# Reading a minibinder interface on an Arabidopsis ubiquitin fold

A tryptophan, the only one in the target sequence, marks the binding site, along with neighbouring strands and several lysines and arginines. The target is the ubiquitin-like domain of membrane-anchored ubiquitin-fold protein 2 from Arabidopsis thaliana, and its partner is an 87-residue minibinder. Every structure and binding verdict here comes from computation, not experiment.

Target sequence: LEIKFRLNDGSDIGPKLFPDATTVATLKETVVAQWPRDKENGPKTVKDVKLISAGRILENNKTVGDC

Starting binder: SRKKRLKELKKRTKKALKEILKELEEEGDPDAIPQIFIPVPEKGKITIYEFPYPLGKKELRENLDEIAEEIAEIIVEEEEKAAAANQ

Structure prediction before any mutation:
């Protein structure tokens, strides 16, 4: 499963290939770890990252294949 | 219909934002600023969009309905773009 984060300035984190079994927590960790160093206001911890898919908050223990 | 999907997504998103606000209030961390990201599936991939401004506790309390509407509009707009790109 190819996943890319599109940031507000038009830049991207990824795209990267993730197995379907990858957890939501792992996606959040990726955003925290790979936030561009020249951008401000990146999330500091996984807890700061909220994924809202079709109006639902994705729980950390769910997998990307569940989405 | 686009209008029906927007209304449904806004309603669901508002519930989600209320849950986030409740968590922020319970933790009492004055520095916590949740960053909201919106996954939109495309053919064989997912693009996750950053919501364009920070959403602290005060902003969520004061503008919950407006923020829910903005997020719902992003979801619908990006879903429509993804559907068109997959033609």
């Amino acid at each position: 499963l190819e996943i890319k984060f599109r940031l507000n300035d038009g830049s991207d984190i990824g795209p990267k290939l993730f197995p379907d079994a990858t957890t939501v927590a792992t996606l959040k960790e990726t955003v925290v770890a790979q936030w561009p160093r020249d951008k401000e206001n990146g999330p500091k911890t996984v807890k700061d990252v909220k994924l809202i898919s079709a109006g639902r908050i994705l729980e950390n223990n769910k997998t990307v294949g569940d989405c | 219909s686009r209008k029906k999907r927007l209304k449904e997504l806004k309603k669901r998103t508002k519930k989600a934002l209320k849950e986030i606000l409740k968590e922020l209030e319970e933790e009492g961390d004055p520095d916590a600023i949740p960053q909201i990201f919106i996954p939109v599936p495309e053919k064989g991939k997912i693009t996750i969009y950053e919501f364009p401004y920070p959403l602290g506790k005060k902003e969520l309390r004061e503008n919950l309905d407006e923020i829910a509407e903005e997020i719902a509009e992003i979801i619908v707009e990006e879903e429509e773009k993804a559907a068109a790109a997959n033609q």

The binder's first strand pairs with target Asp48, Lys50 and Ile52, and its second with target Glu2, Lys4 and Arg6. Its first helix lies along the target loop from Ala54 to Ile57. Each design is made from, and compared with, the best so far, called the incumbent.

## Design 1

Problem: What happens when E23P in the binder's first helix accompanies P39R in its first strand?

Solution: The design ranks worse and is dropped. Binder Arg39 gains hydrogen bonds to target Ile52, Ser53 and Cys67, but position 23 loses its salt bridge to target Lys50. That loss, or proline's tendency to disrupt helices, may outweigh the gains, though neither change is tested alone.

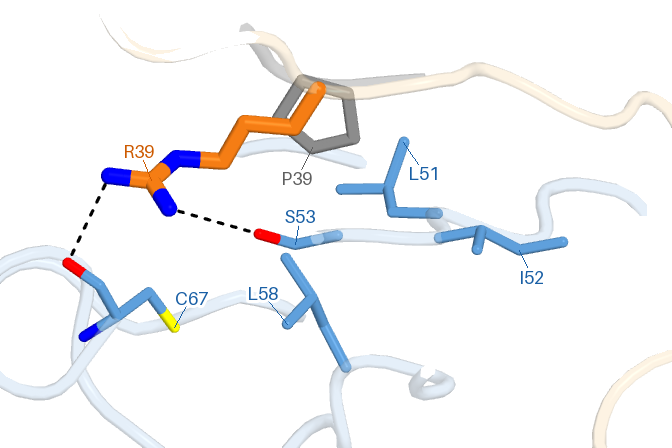
P39R, with the old side chain in gray, the new in orange, and target Leu51, Ile52, Ser53, Leu58 and Cys67 in blue. Each close-up shows one of several predicted models, with close polar atoms joined by dashes; only those that persist from model to model count as bonds in the text.

## Design 2

Problem: How does F37I, in the first strand, affect the binder?

Solution: It is predicted to weaken binding, so Phe37 stays. The binder's aromatic ring rests against target Val31, Trp35, Val49 and Leu51. Isoleucine preserves the backbone pairing but reaches only Leu51 of that group, suggesting that this hydrophobic patch needs a larger side chain.

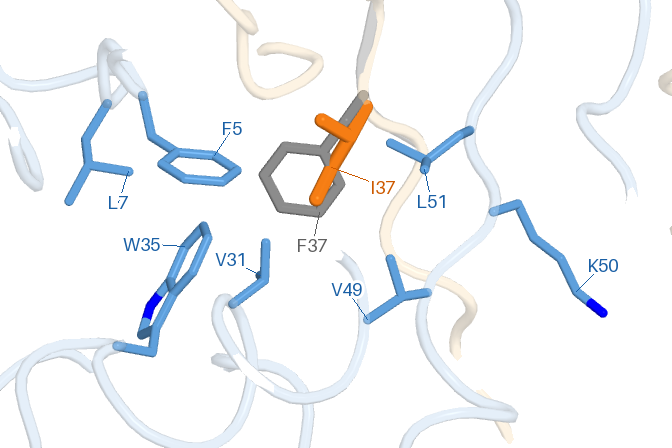
F37I among target residues including Val31, Trp35, Val49 and Leu51.

## Design 3

Problem: R12D reverses a charge in the first helix, while K45R keeps one in the second strand. What follows?

Solution: The ranking hardly moves, and the incumbent stays. Binder Asp12 still touches target Gly55 and removes a positive charge near target Arg56. Binder Arg45 still touches target Glu2 but brings its charge near target Lys4. The effects may cancel, or both may be small.

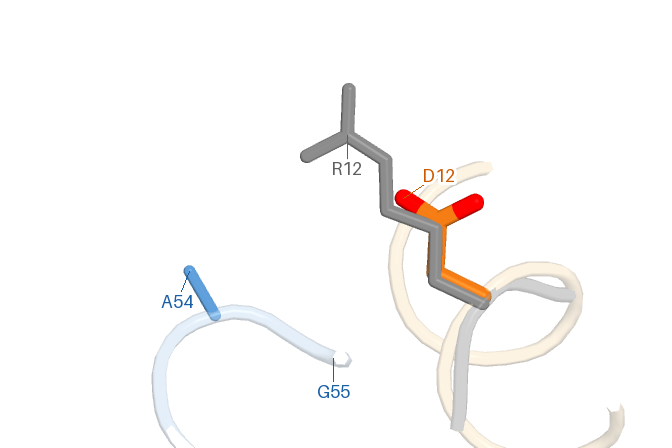
R12D beside target Ala54 and Gly55.

## Design 4

Problem: How does the binder fare with L17A in the first helix, I36E in the first strand and I71E in the second helix?

Solution: It ranks far worse, with no reliable placement on the target, and is discarded. In the incumbent, Ile36 sits against target Ile52, which binder Leu17 and Ile71 also graze. Shrinking one hydrophobic residue and charging the others probably disrupts this cluster, and perhaps the binder's own core.

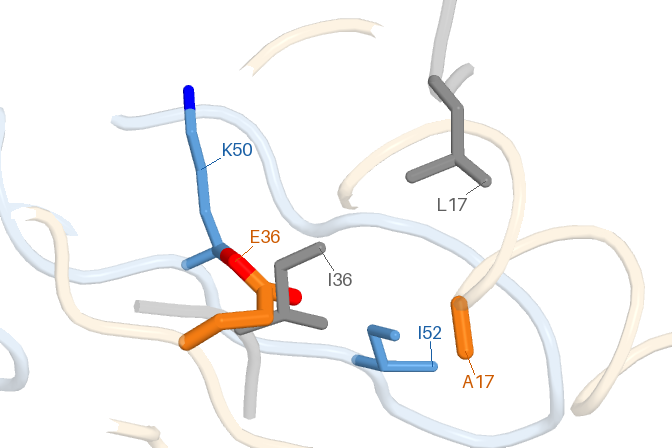
I36E and L17A with target Lys50 and Ile52.

## Design 5

Problem: What does R12H do on its own in the first helix?

Solution: Predicted binding is essentially unchanged, and the incumbent remains. Histidine keeps the contact with target Gly55 and avoids the like-charge pairing with target Arg56, so that repulsion seems to cost little.

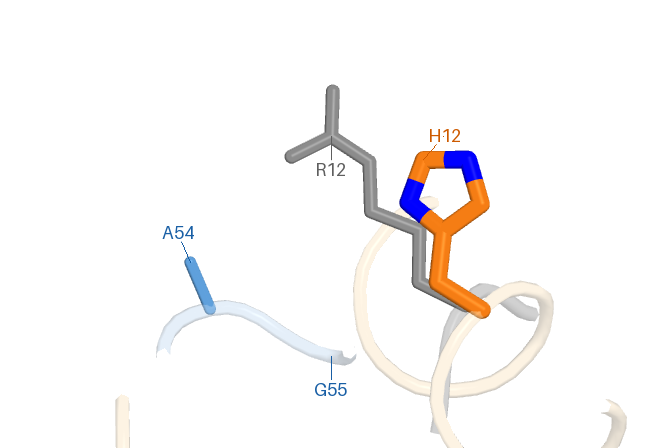
R12H next to target Ala54 and Gly55.

## Design 6

Problem: T13D in the first helix joins I48E and E50T in the second strand. Where does this design rank?

Solution: It ranks far worse and is rejected, as no trustworthy complex emerges. Previously, binder Thr13 brushes target Gly55, binder Ile48 lies on target Ile3 and Phe5, and binder Glu50 meets target Leu7, Asn8 and Trp35. Burying a charge at 48 or shortening 50 could each be costly, but the changes cannot be separated.

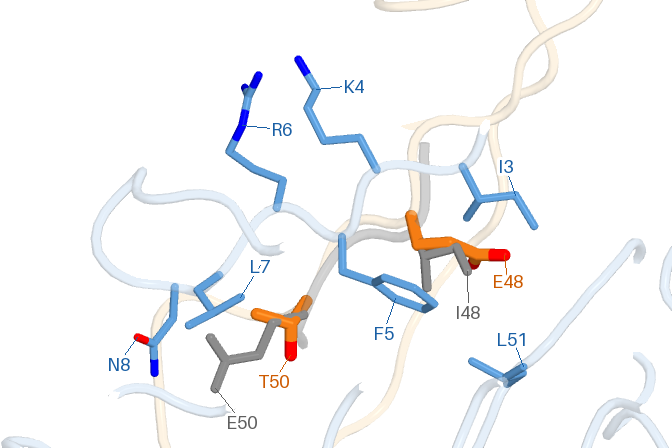
I48E and E50T along target Ile3 through Asn8, with Leu51.

## Design 7

Problem: What comes of E23W in the first helix together with Q35S and I36D in the first strand?

Solution: This is a far poorer predicted binder, with no convincing bound arrangement, and it is set aside. Tryptophan cannot replace binder Glu23's salt bridge to target Lys50. Serine may be too short for binder Gln35's hydrogen bond to target Asn41, and aspartate is an unlikely partner for target Ile52. Any of these could contribute.

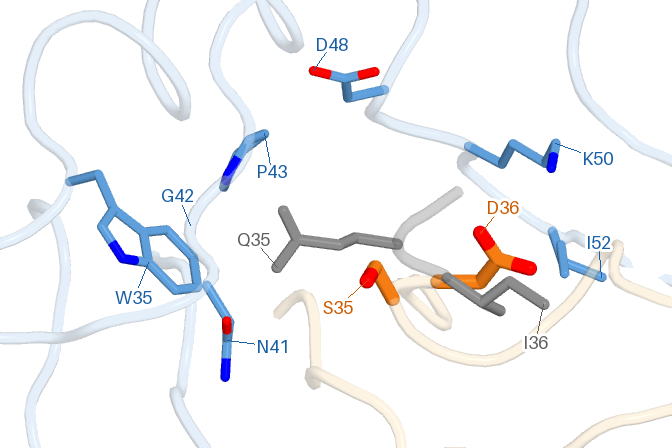
Q35S and I36D with target residues including Asn41, Pro43, Lys50 and Ile52.

## Design 8

Problem: How do R12D in the first helix, I46M in the second strand and I71L in the second helix perform together?

Solution: They are predicted to strengthen binding, and all pass into the new incumbent. Binder Met46 keeps its strand pairing and its contact with target Leu1 while also reaching target Cys67. Binder Asp12 stays on target Gly55, binder Leu71 only skims target Ile52, and binder Phe51 loses a backbone hydrogen bond to target Asn8. Methionine's reach is a plausible explanation, but no design isolates it.

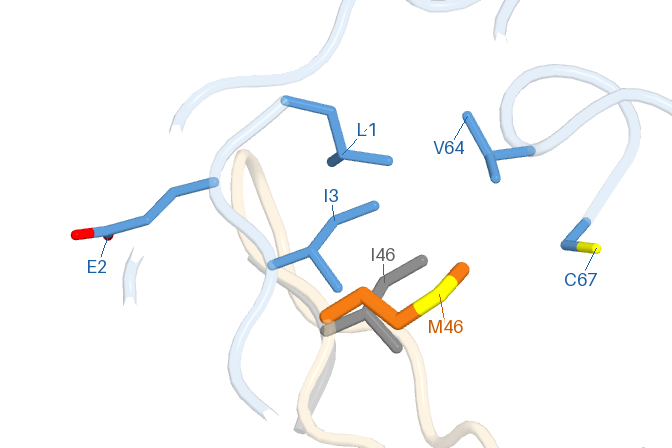
I46M with target Leu1, Glu2, Ile3, Val64 and Cys67.

## Design 9

Problem: E50K reverses a charge at the end of the binder's second strand. What is the effect?

Solution: The design ranks about level and is not adopted. Lysine keeps the backbone pairing with target Arg6 and a backbone hydrogen bond to target Asn8, while its packing shifts from target Leu7 and Asn8 to Trp35. Binder Phe37 also picks up target Phe5 and Pro43. A long side chain of either charge appears acceptable at 50.

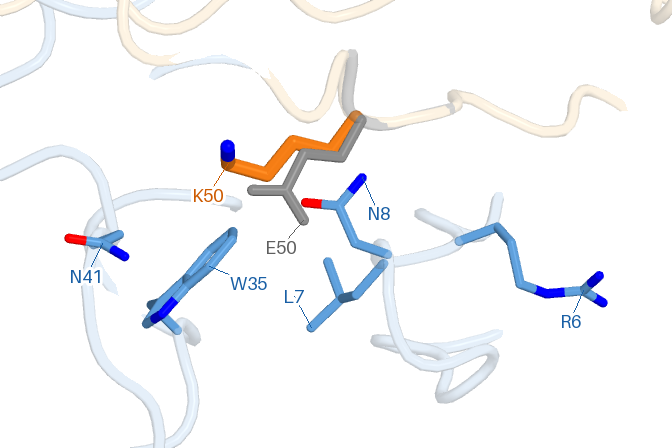
E50K with target Arg6, Leu7, Asn8, Trp35 and Asn41.

## Design 10

Problem: What results from E23K in the first helix, G44N in the loop between the strands and I75L in the second helix?

Solution: The design ranks far worse, its position on the target is uncertain, and the incumbent stands. Binder Lys23 would put a like charge opposite target Lys50. Binder Gly44 makes a backbone hydrogen bond to target Glu2, possibly in a shape less comfortable for asparagine. Binder Ile75 only grazes target Ile52, Ala54 and Gly55. Which change matters most is unresolved.

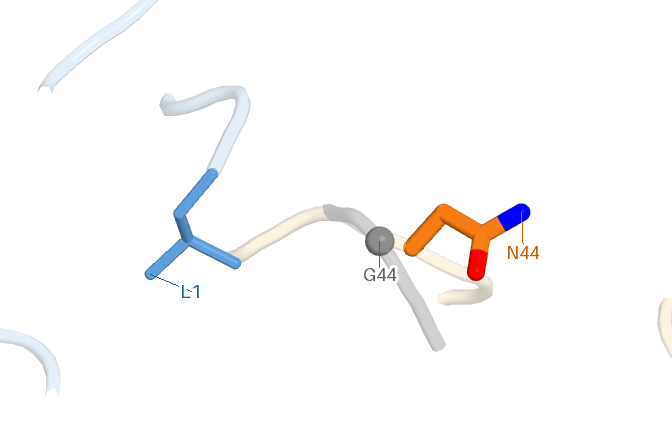
G44N near target Leu1.

## Design 11

Problem: How does P39M, alone in the first strand, compare with the incumbent?

Solution: It is a better predicted binder and becomes the incumbent. Proline touches target Leu51, Ile52 and Ser53 but has no amide hydrogen to donate. Methionine forms a backbone hydrogen bond with target Ile52 and nestles against Leu51 and Leu58, while binder Phe51 regains its bond to target Asn8. Extended strand pairing and hydrophobic packing probably both help. Arginine makes the same backbone bond in design 1, where E23P clouds the comparison.

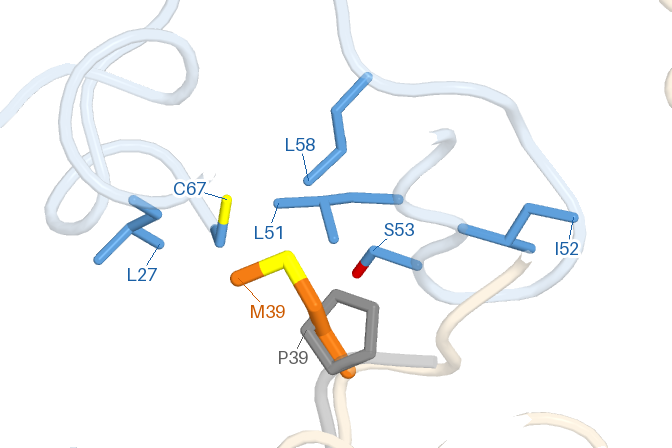
P39M among target residues including Leu51, Ile52, Ser53 and Leu58.

## Design 12

Problem: F51Y adds a hydroxyl in the loop after the binder's second strand. How does it fare?

Solution: It ranks worse, so binder Phe51 is retained. Tyrosine loses the backbone hydrogen bond to target Asn8 and scarcely meets that residue. Elsewhere, binder Gln35 leaves target Gly42 and binder Glu50 gains target Trp35. The hydroxyl may act indirectly by shifting the loop.

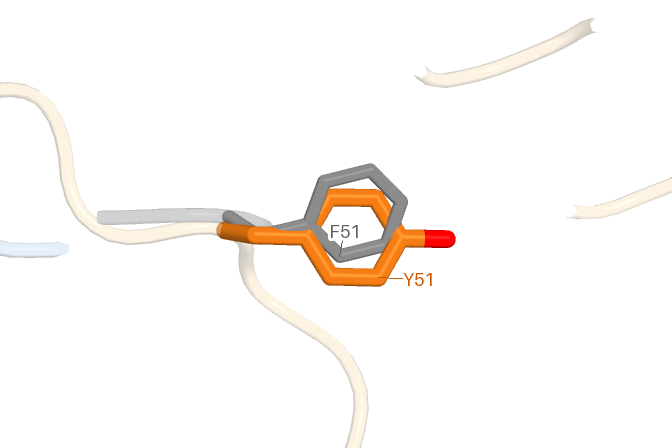
F51Y, with no target residue near enough to be drawn.

## Design 13

Problem: What is the outcome of I38V in the first strand plus P52V in the loop after the second?

Solution: The pair is predicted to weaken binding and is not kept. Before and after, binder position 38 only brushes target Ile52, and binder position 52 only brushes target Asn8. The contacts do not explain the decline.

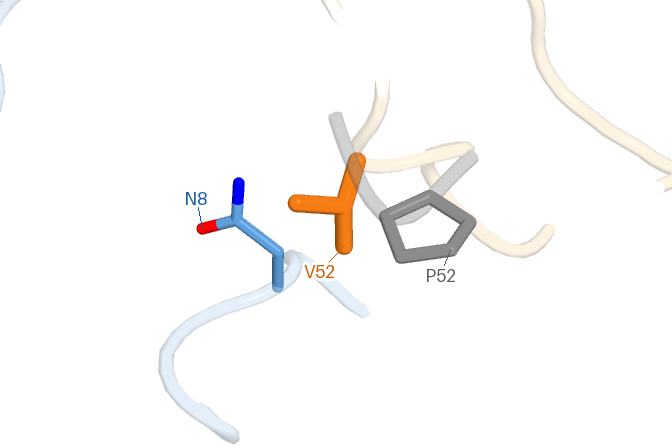
P52V near target Asn8.

## Design 14

Problem: I48G removes a side chain from the second strand, and E50Q removes a charge. What happens?

Solution: The design ranks better and takes over as incumbent. Binder Gly48 gives up packing against target Ile3 and Phe5 but stays paired with Lys4 and Arg6. Binder Gln50 keeps glutamate's contacts with target Arg6, Leu7 and Asn8.

Elsewhere, binder Glu19 reaches target Ile57, binder Gln35 trades target Gly42 for Trp35, binder Phe37 trades target Val49 for Phe5, and binder Met39 leaves target Leu58. The gain could reflect this resettling or the neutral amide; neither change can be credited alone.

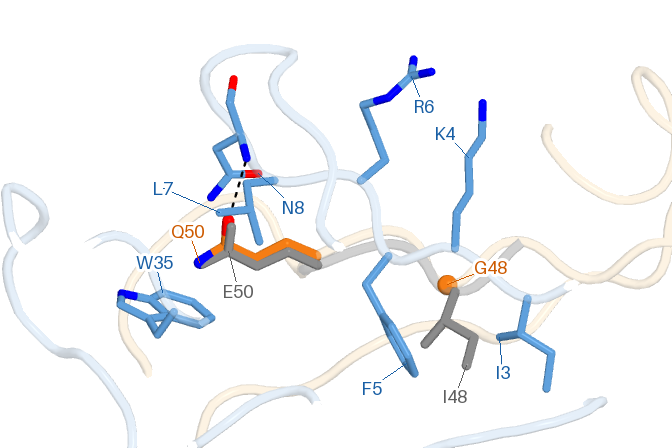
E50Q and I48G along target Ile3 through Asn8, with Trp35.

## Design 15

Problem: What does K45R do by itself in the second strand?

Solution: It leaves predicted binding about the same, and binder Lys45 stays. Both side chains form a salt bridge with target Glu2, although arginine also approaches the positive target Lys4. Binder Glu27 gains packing with target Lys47, while binder Met46 loses target Leu1. Either basic residue seems to serve.

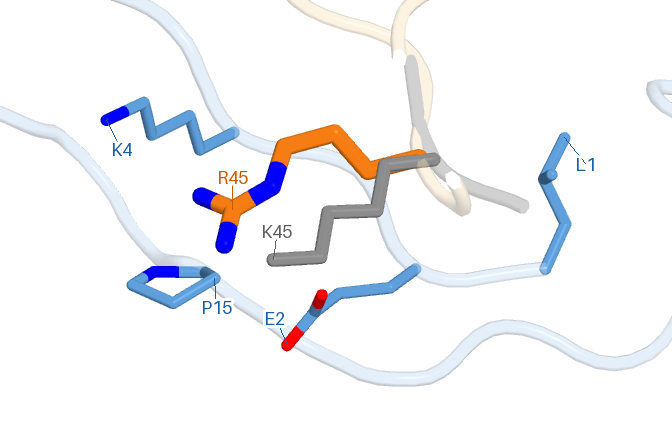
K45R with target Leu1, Glu2, Lys4 and Pro15.

## Design 16

Problem: How does the binder respond to Q50D at the end of its second strand?

Solution: It becomes a far poorer predicted binder, so Gln50 remains. Aspartate retains the contacts with target Arg6, Leu7 and Asn8, but hydrogen bonds vanish between binder Gln35 and target Asn41 and between binder Pro52 and target Asn8. Charge alone is an unlikely cause, since glutamate is tolerated earlier. The shorter side chain may pull its neighbours out of position, though the contacts only partly explain so large a drop.

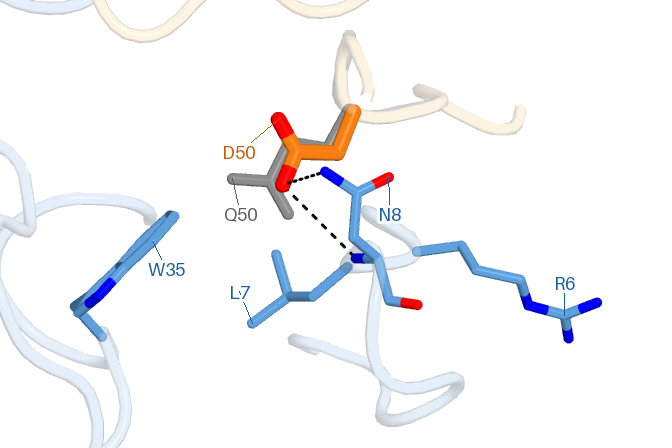
Q50D with target Arg6, Leu7, Asn8 and Trp35.

## The best design

Design 14 is the overall best and ranks far better than the start. It carries R12D, P39M, I46M, I48G, E50Q and I71L, and its interface is predicted with confidence.

Final sequence: SRKKRLKELKKDTKKALKEILKELEEEGDPDAIPQIFIMVPEKGKMTGYQFPYPLGKKELRENLDEIAEELAEIIVEEEEKAAAANQ

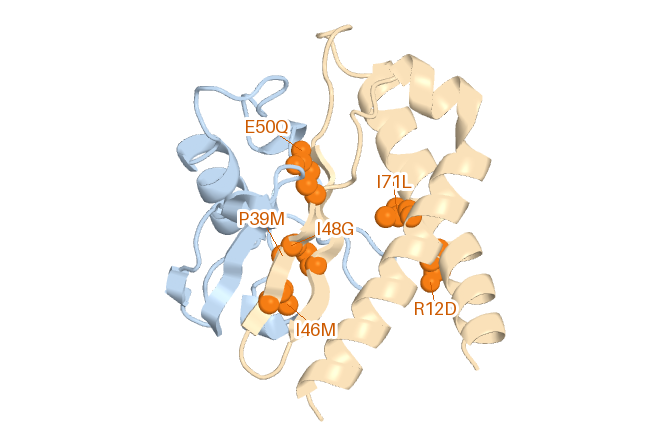
The whole final complex, with the target pale blue, the binder pale orange and side chains that differ from the start as orange spheres.

## What this target wants from a binder

The predictions favor two binder strands paired with the target's backbone. On the first, they favor a large aromatic at 37, facing target Val31, Trp35 and Leu51, and a flexible hydrophobic residue at 39 that can donate a backbone hydrogen bond. The best design also keeps Ile36 against target Ile52 and Gln35 bonded to target Asn41.

On the second strand, the favored combination has a basic residue at 45 for target Glu2, methionine at 46 for target Leu1, and a long polar side chain at 50 for target Asn8. Position 48 can do without a side chain, at least alongside Gln50. Binder Ala16 and Ile20 cover target Ile57, while acids at binder 12, 23 and 27 meet target Arg56, Lys50 and Lys47, although position 12 is permissive.

The predictions most directly discourage isoleucine at 37, aspartate at 50 and tyrosine at 51 in the binder. On the less certain evidence of combined changes, they also argue against charging positions 36, 48 or 71, or giving up the acid at 23.